# A nanobody against the oxidoreductase YncB

YncB is an NADP-dependent oxidoreductase from Gammaproteobacteria, and the sequence used here may be one domain of it. The site is mostly helical, mixing aromatic and aliphatic side chains with polar and charged ones.

Target sequence: MPGFTAYMGLLDIGQPKEGETLVVAAATGPVGATVGQIGKLKGCRVVGVAGGAEKCRHAIEVLGFDVCLDHHADDFAEQLVKACPKGIDIYYENVGGKVFDAVLPLLNTSARIPVCGLVSSYNATELPPGPDRLPLLMATVLKKRIRLQGFIIAQDYGHRIHEFRRRWGNG

Starting nanobody (VHH): EVQLVESGGGLVQPGGSLTLSCAASGFTVSSNFMAWYRQAPGKKRELVAFIVPDGFLDYMDSVKGRFTISRDNAKNSVYLQMNSLRAEDTAVYYCAAIYRRKGGSSWGQGTLVTVSS

Predicted starting complex, target first:
């Protein structure tokens, strides 16, 4: 269930606090929408990331996000800086690291990054096009004391998962 | 017309119990994120508990184990059962709804809870 994934990653790992800035990848997907709305309940500034103007409009107008940015924009990184004037305290990573390069320099001290079941591109034996980001990431984690934590719902929260796996009629 | 009406506040001794109620009209509580907030004199408003449409719920650390949020979909109402009350729980308690439509949250007028010996 997208709701269960959102709750565990955000609440256990993200630990949102009032006044903090939460960036949510895939803001209009089932997980991202729930994460953002709980962030609002917790008093966070919620900045969404989505593909296209219509999805961004939906995140703001329907889901109540403070800002939503189109990751296709050529100036996405500059837009993200402007959207996060106090930096980033929580980055919820639930689709892939496409926007991660723009997020990394904006992370505040003690920022948290829940990583939900993503296929890692951290394989050092096959370099992606462009510069190797791993040394910068590790330096940032050390300097800012970042909590970067992956979770796998079945393994880490399996004792609660069967409550969500119960069949609900024909739905 | 969205309305939230809180009730059940009052004066109670430390260790006592109260049940707060929030009757909603103009929308369906089961389709919305519902929350209780509180604000003590001179302090910022803080989230106490919330319940989301699929039934997931959570609490602030200081009330965990003592407070229980629940809802009754048939009565379109949300409740906060408060047990083992402490002086620190003294506050105005607000029921709130977060809509899926335009940036709206709706708040009740609040109900005062006073815990004093």
């Amino acid at each position: 269930m997208p709701g269960f994934t959102a709750y565990m990653g955000l609440l256990d790992i993200g630990q949102p606090k009032e006044g903090e800035t939460l960036v949510v990848a895939a803001a209009t997907g089932p997980v991202g929408a729930t994460v953002g709305q709980i962030g609002k309940l917790k008093g966070c500034r919620v900045v969404g990331v989505a593909g296209g103007a219509e999805k961004c409009r939906h995140a703001i107008e329907v889901l109540g996000f403070d800002v939503c940015l189109d990751h296709h924009a050529d100036d996405f990184a500059e837009q993200l800086v402007k959207a996060c004037p106090k930096g980033i305290d929580i980055y919820y990573e639930n689709v892939g690291g496409k926007v991660f390069d723009a997020v990394l320099p904006l992370l505040n001290t003690s920022a948290r990054i829940p990583v939900c079941g993503l296929v890692s591109s951290y394989n050092a034996t096959e370099l992606p096009p462009g510069p190797d980001r791993l040394p910068l990431l590790m330096a940032t984690v050390l300097k800012k004391r970042i909590r970067l934590q992956g979770f796998i719902i079945a393994q880490d929260y399996g004792h609660r998962i069967h409550e969500f796996r119960r069949r609900w009629g024909n739905g | 017309e969205v309305q939230l009406v809180e009730s059940g506040g009052g004066l109670v001794q430390p260790g006592g119990s109260l049940t707060l109620s929030c009757a909603a009209s103009g929308f369906t509580v089961s389709s919305n994120f519902m929350a209780w907030y509180r604000q003590a004199p001179g302090k910022k408003r803080e989230l106490v508990a919330f319940i989301v449409p699929d039934g997931f719920l959570d609490y602030m650390d200081s009330v965990k184990g003592r407070f229980t949020i629940s809802r009754d979909n048939a009565k379109n109402s949300v409740y906060l059962q408060m047990n083992s009350l402490r002086a620190e729980d003294t506050a105005v308690y607000y029921c709130a709804a977060i809509y899926r439509r335009k940036g709206g949250s709706s708040w009740g007028q609040g109900t005062l809870v006073t815990v004093s010996s």

Residues are numbered sequentially along each chain, not by an antibody scheme. All structures and effects on binding are computed rather than measured. Each mutant is made from, and compared with, the best design so far, called the template.

## The aromatic face and neighboring loops

Phe56Ile, in CDR2, lowers predicted affinity. In the template, the ring lies against target Tyr7, Met8 and Leu11. The mutant cannot be placed reliably, so it is only an inference that isoleucine covers this broad patch less well.

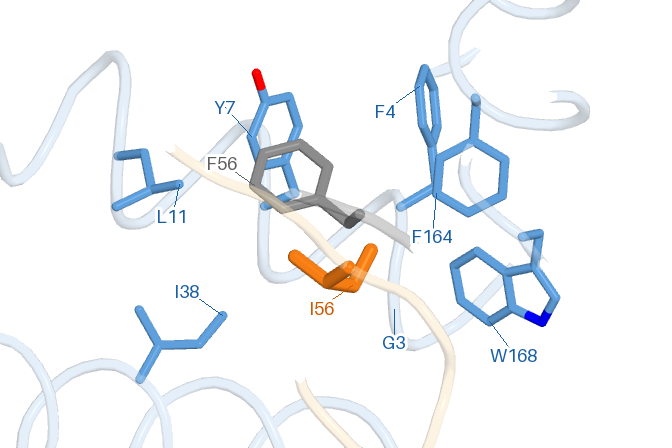
Phe56Ile near target Tyr7 and Leu11, with the old side chain gray, the new one orange and target residues blue. Throughout, dashed lines are the polar contacts of just the one model drawn; only those that persist from model to model count as bonds in the text.

Phe33Ile/Arg100Val/Arg101Trp is disfavored by the calculation. Phe33 of CDR1 rests on target Gln37 and Leu41, while both CDR3 arginines graze target Glu61 and Val62. The swaps remove a ring and two positive charges, but the mutant's pose is uncertain and their effects cannot be separated.

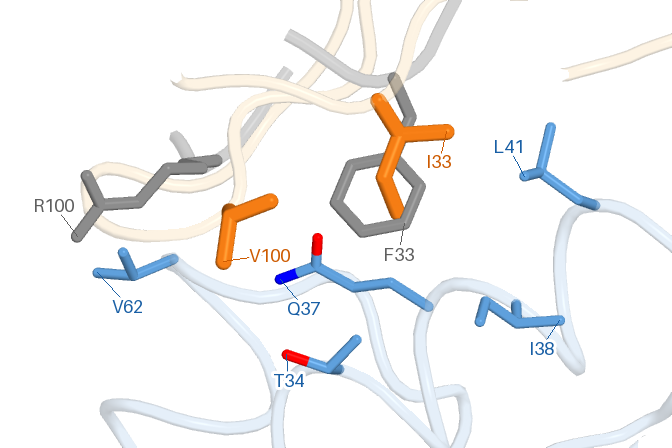
Phe33Ile and Arg100Val with target Gln37, Leu41 and Val62.

With Arg100Leu alone, the modelled interaction gets weaker. The arginine only brushes target Gln37, Glu61, Val62 and Leu63, yet the mutant has no dependable pose. Longer-range attraction to the glutamate may matter here.

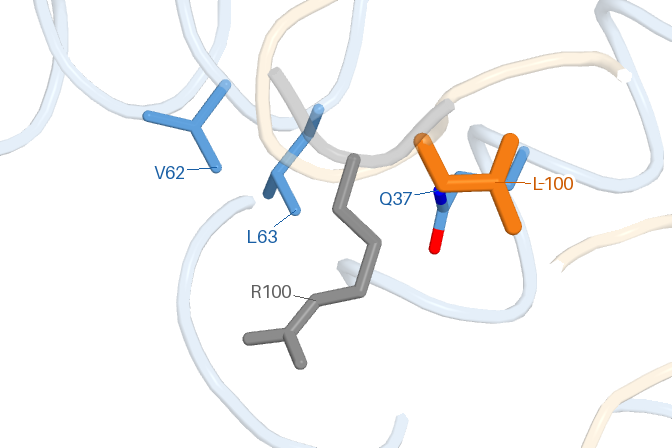
Arg100Leu laid onto the template's pose, beside target Gln37, Val62 and Leu63.

Predicted affinity falls with Phe50Val. This CDR2 ring meets target Ile38 and Leu41. Valine is also hydrophobic but probably too short to reach them, and the mutant's placement is unclear.

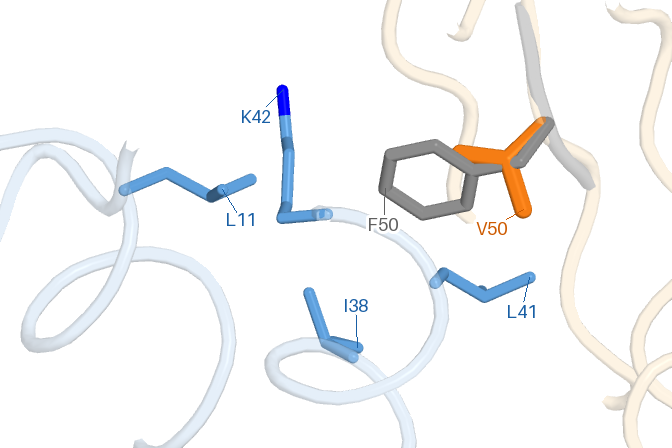
Phe50Val laid onto the template's pose, facing target Ile38 and Leu41.

Phe56Tyr weakens the modelled interaction. It adds only a hydroxyl to the ring contacting target Tyr7, Met8 and Leu11, but no convincing complex results. Burying a polar group in this largely nonpolar patch may be costly.

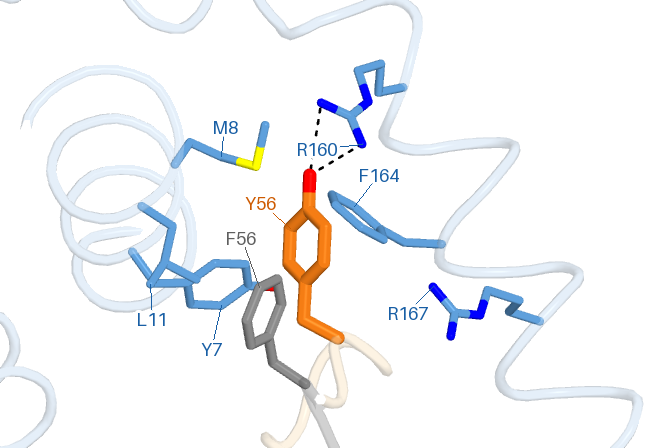
Phe56Tyr among target Tyr7, Met8 and Leu11.

The calculation disfavors Phe33Arg/Asp54Trp/Tyr99Trp. These swaps put a charge where a ring met target Leu41, remove the CDR2 carboxylate that hydrogen-bonds to target Tyr7, and enlarge a CDR3 residue skimming target Gln37 and Val62. Any could be responsible, and the pose is unresolved. The starting design remains the template.

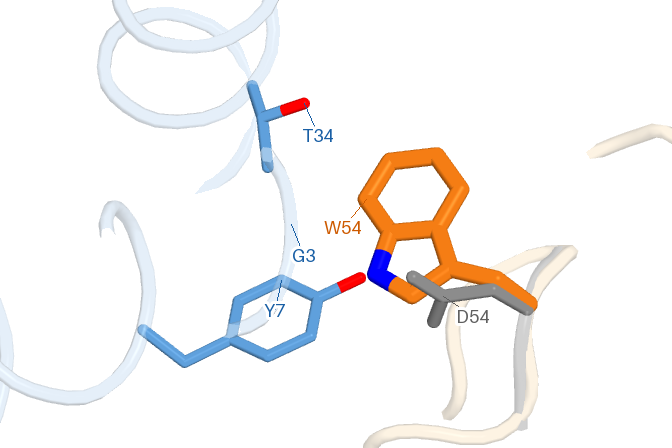
Asp54Trp laid onto the template's pose, near target Gly3, Tyr7 and Thr34.

## Around target Gln37 and Glu61

With Phe33Ile/Val52Ile/Gly103Ser, predicted affinity rises, and this mutant becomes the template. Ile33 keeps the contacts with target Gln37 and Leu41. Ile52, in CDR2, gives up valine's packing against target Tyr7 and only grazes target Gly3 and Thr34. In CDR3, where glycine made little contact, Ser103 settles against target Glu61 and hydrogen-bonds to its backbone through both main chain and side chain.

The pose also shifts: binder Arg100 gains a hydrogen bond to target Gln37, while binder Asp54 loses its hold on target Tyr7. The new polar contacts plausibly help, but no single swap can take the credit.

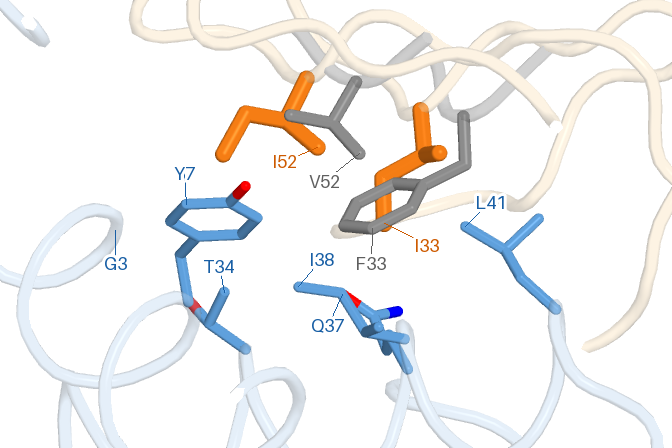
Phe33Ile and Val52Ile with target Tyr7, Thr34, Gln37 and Leu41.

Ile33Asn makes the modelled interaction weaker. Asparagine still touches target Gln37 and Leu41 and adds a hydrogen bond to the glutamine, and CDR2 gains some packing. However, the backbone of binder Tyr99 loses its own bond to that glutamine. One hydrogen bond is traded for another, and an amide probably suits the neighboring leucine less than isoleucine does.

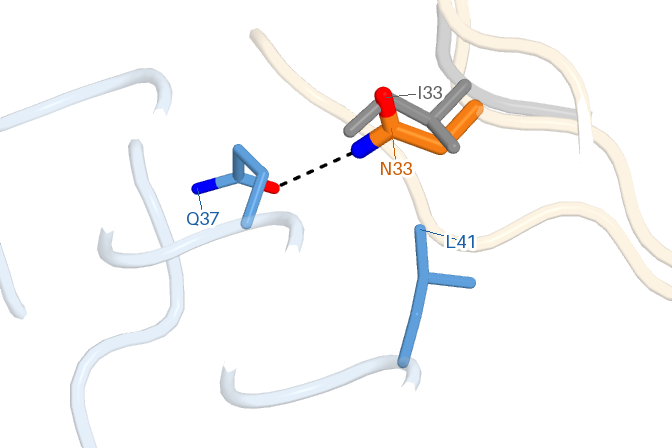
Ile33Asn beside target Gln37 and Leu41.

Arg100Pro causes a large fall in predicted affinity. Proline cannot reproduce arginine's hydrogen bond to target Gln37 and may also distort CDR3 by restricting its backbone. No reliable pose emerges.

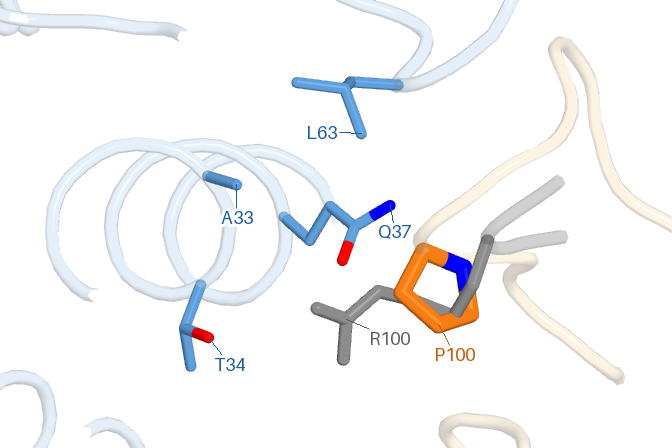
Arg100Pro near target Thr34, Gln37 and Leu63.

Ser103Tyr leaves predicted affinity about the same. Tyrosine lacks serine's hydrogen bonds to target Glu61 but lies against that residue and target Gly64, so packing may compensate. The template keeps serine.

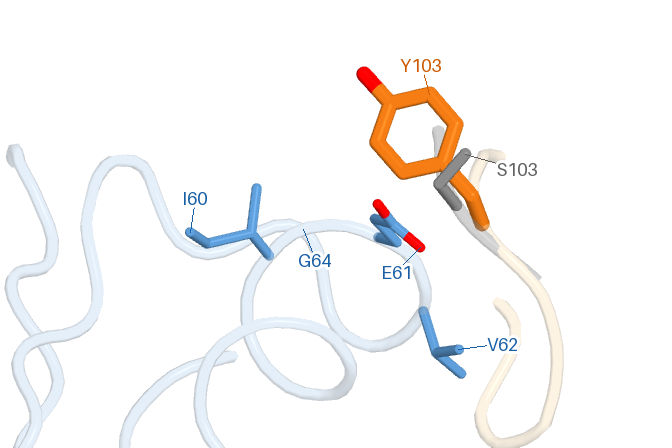
Ser103Tyr alongside target Glu61 and Gly64.

The calculation is essentially indifferent to Ser103Met, which is not carried forward. Methionine touches target Glu61 without hydrogen-bonding to it, and binder Asp54 regains its bond to target Tyr7. Serine's particular bonds thus appear replaceable.

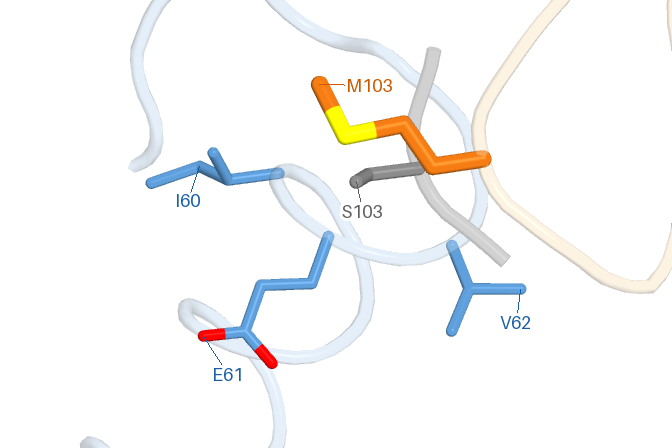
Ser103Met alongside target Ile60, Glu61 and Val62.

## Target Leu41 and the CDR3 flank

With Phe50Met, the modelled interaction gets much weaker. The template's ring presses on target Leu41, whereas the mutant finds no well-defined position. Methionine is longer than valine and still does not substitute, which suggests that the flat, rigid ring matters.

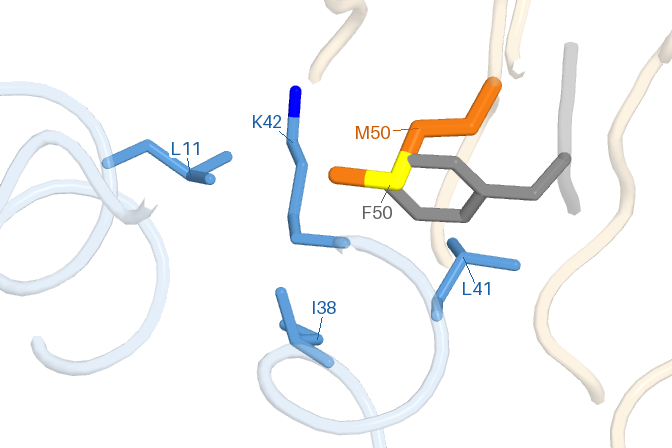
Phe50Met facing target Ile38 and Leu41.

Arg100Leu is strongly disfavored by the calculation on this template. Arginine here hydrogen-bonds to target Gln37, which a leucine side chain cannot do, and the mutant's pose is doubtful. That bond is unlikely to be the whole explanation, since the swap is also disfavored in the starting design, which lacks it.

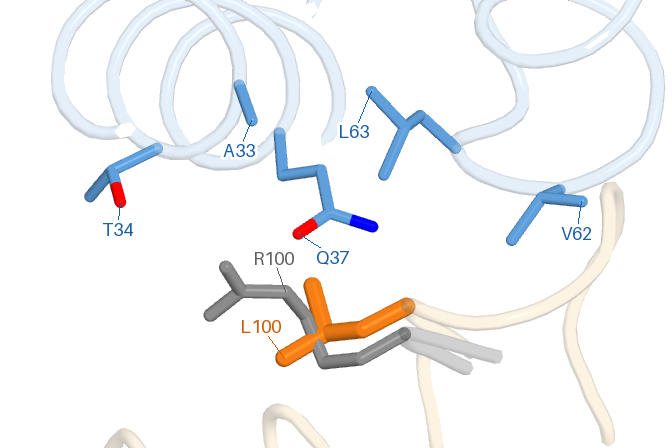
Arg100Leu laid onto the template's pose, near target Thr34, Gln37 and Val62.

Ser105Ile brings a large rise in predicted affinity and joins the template. Serine at this CDR3 position has no steady partner, whereas isoleucine reaches target Leu41. The pose shifts, bringing binder Ala35 onto the same leucine and binder Ile52 onto target Thr34. Binder Tyr99 and Arg100 lose their hydrogen bonds to target Gln37, and the Ser103 side chain loses its bond to target Glu61. Enclosing the leucine more fully in nonpolar side chains seems to outweigh these losses.

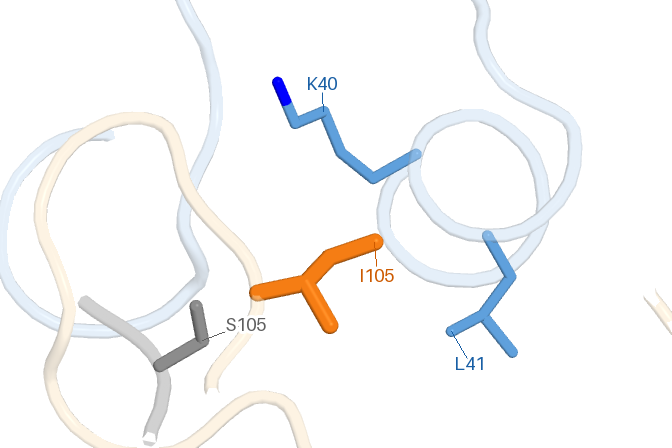
Ser105Ile beside target Lys40 and Leu41.

Predicted affinity falls steeply with Arg100Trp. Arginine now only skims target Glu61 and Val62, and tryptophan makes no lasting contact at all. Binder Ala35 also parts from target Leu41, so the added bulk or lost charge may disturb packing some distance away.

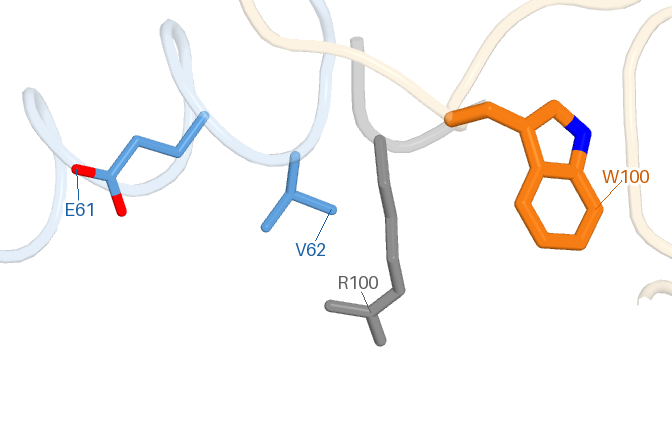
Arg100Trp near target Glu61 and Val62.

## CDR2 and the helices it faces

The calculation strongly disfavors Gly55Tyr. The glycine sits just within reach of target Phe4 and Trp168, and the mutant yields no trustworthy complex. There may be no room for a ring, or the loop may need glycine's backbone freedom; the contacts do not settle which.

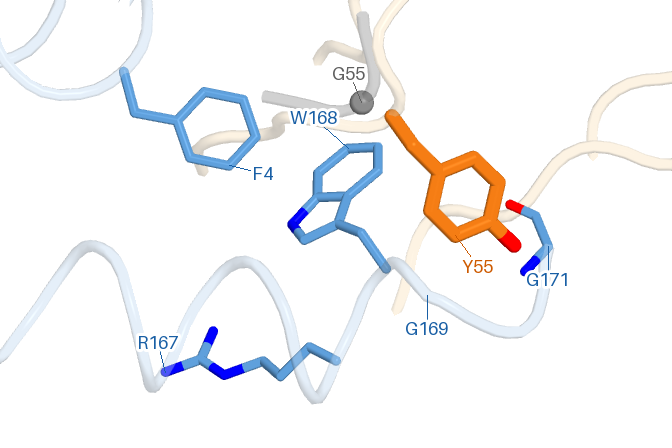
Gly55Tyr laid onto the template's pose, near target Phe4, Arg167 and Trp168.

Phe50Val makes the modelled interaction far weaker on this template. As in the starting design, the ring spans target Ile38 and Leu41, and valine leaves the pose undetermined. The added packing from binder Ile105 apparently cannot stand in for it.

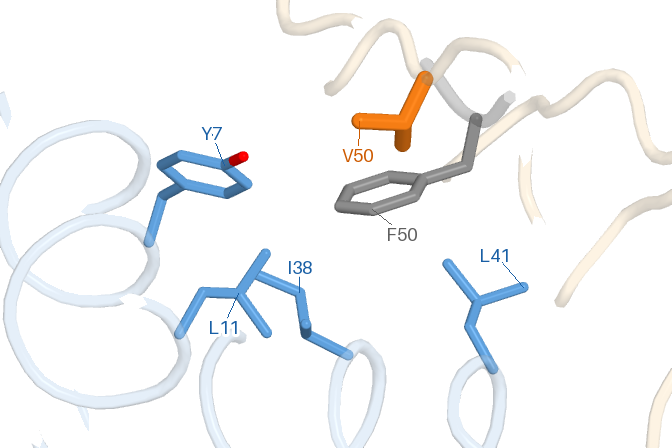
Phe50Val with target Leu11, Ile38 and Leu41.

Ile52Val is favored by the calculation and is kept, restoring the starting residue. Isoleucine contacts target Tyr7 and Thr34; valine retains both and adds target Ile38. The smaller side chain may let CDR2 sit closer. A swap carried along in a favored combination therefore need not be the best choice at its position.

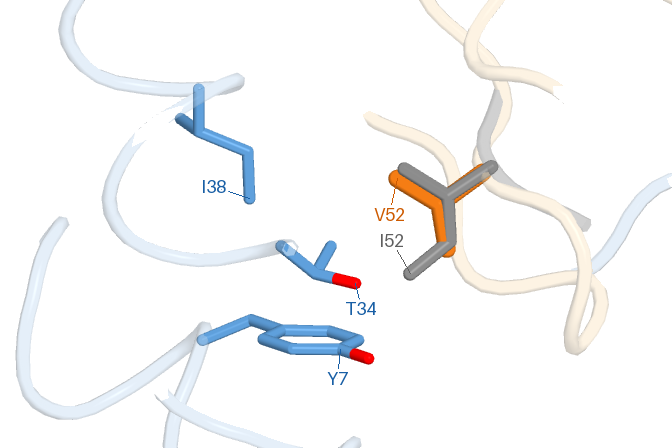
Ile52Val among target Tyr7, Thr34 and Ile38.

## The interface as a whole

The best design of the series differs from the start by Phe33Ile/Gly103Ser/Ser105Ile. Its predicted affinity is far higher, and its interface is modelled with confidence.

Final sequence: EVQLVESGGGLVQPGGSLTLSCAASGFTVSSNIMAWYRQAPGKKRELVAFIVPDGFLDYMDSVKGRFTISRDNAKNSVYLQMNSLRAEDTAVYYCAAIYRRKSGISWGQGTLVTVSS

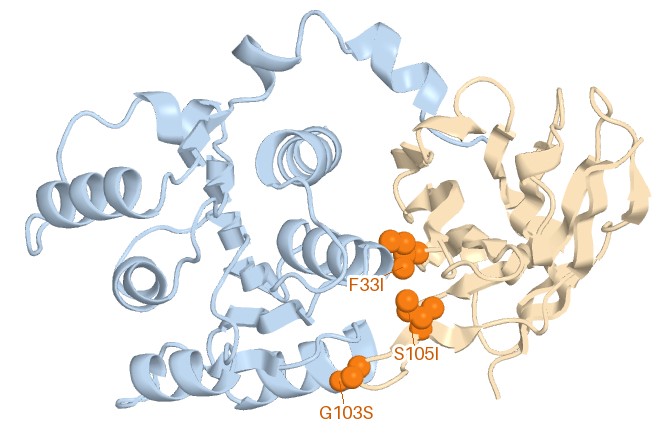
The final complex, with the target pale blue, the binder pale orange and side chains that differ from the start as orange spheres.

The predictions favor a hydrophobic enclosure around target Leu41, built from binder Ile33, Ala35, Tyr37, Leu47, Phe50, Ile98 and Ile105, with Tyr37 also hydrogen-bonding to the leucine's backbone. Single swaps support isoleucine over serine at 105, isoleucine over asparagine at 33, and phenylalanine over valine or methionine at 50.

Around target Tyr7, they favor a closely fitted CDR2: compact valine at 52, glycine at 55 and an unsubstituted phenyl ring at 56. Binder Asp54 hydrogen-bonds to this tyrosine, though it is never tested alone.

In CDR3, they favor arginine at 100 over every replacement tried, although its shifting contacts, finally packing and a backbone hydrogen bond with target Val62, do not fully explain why. Position 103 appears tolerant, accepting serine, tyrosine or methionine about equally on the template tested. The changes to avoid, by these predictions, are altering the rings at 50 and 56, adding bulk at 52 or 55, making 33 polar, and exchanging Arg100 for a nonpolar residue.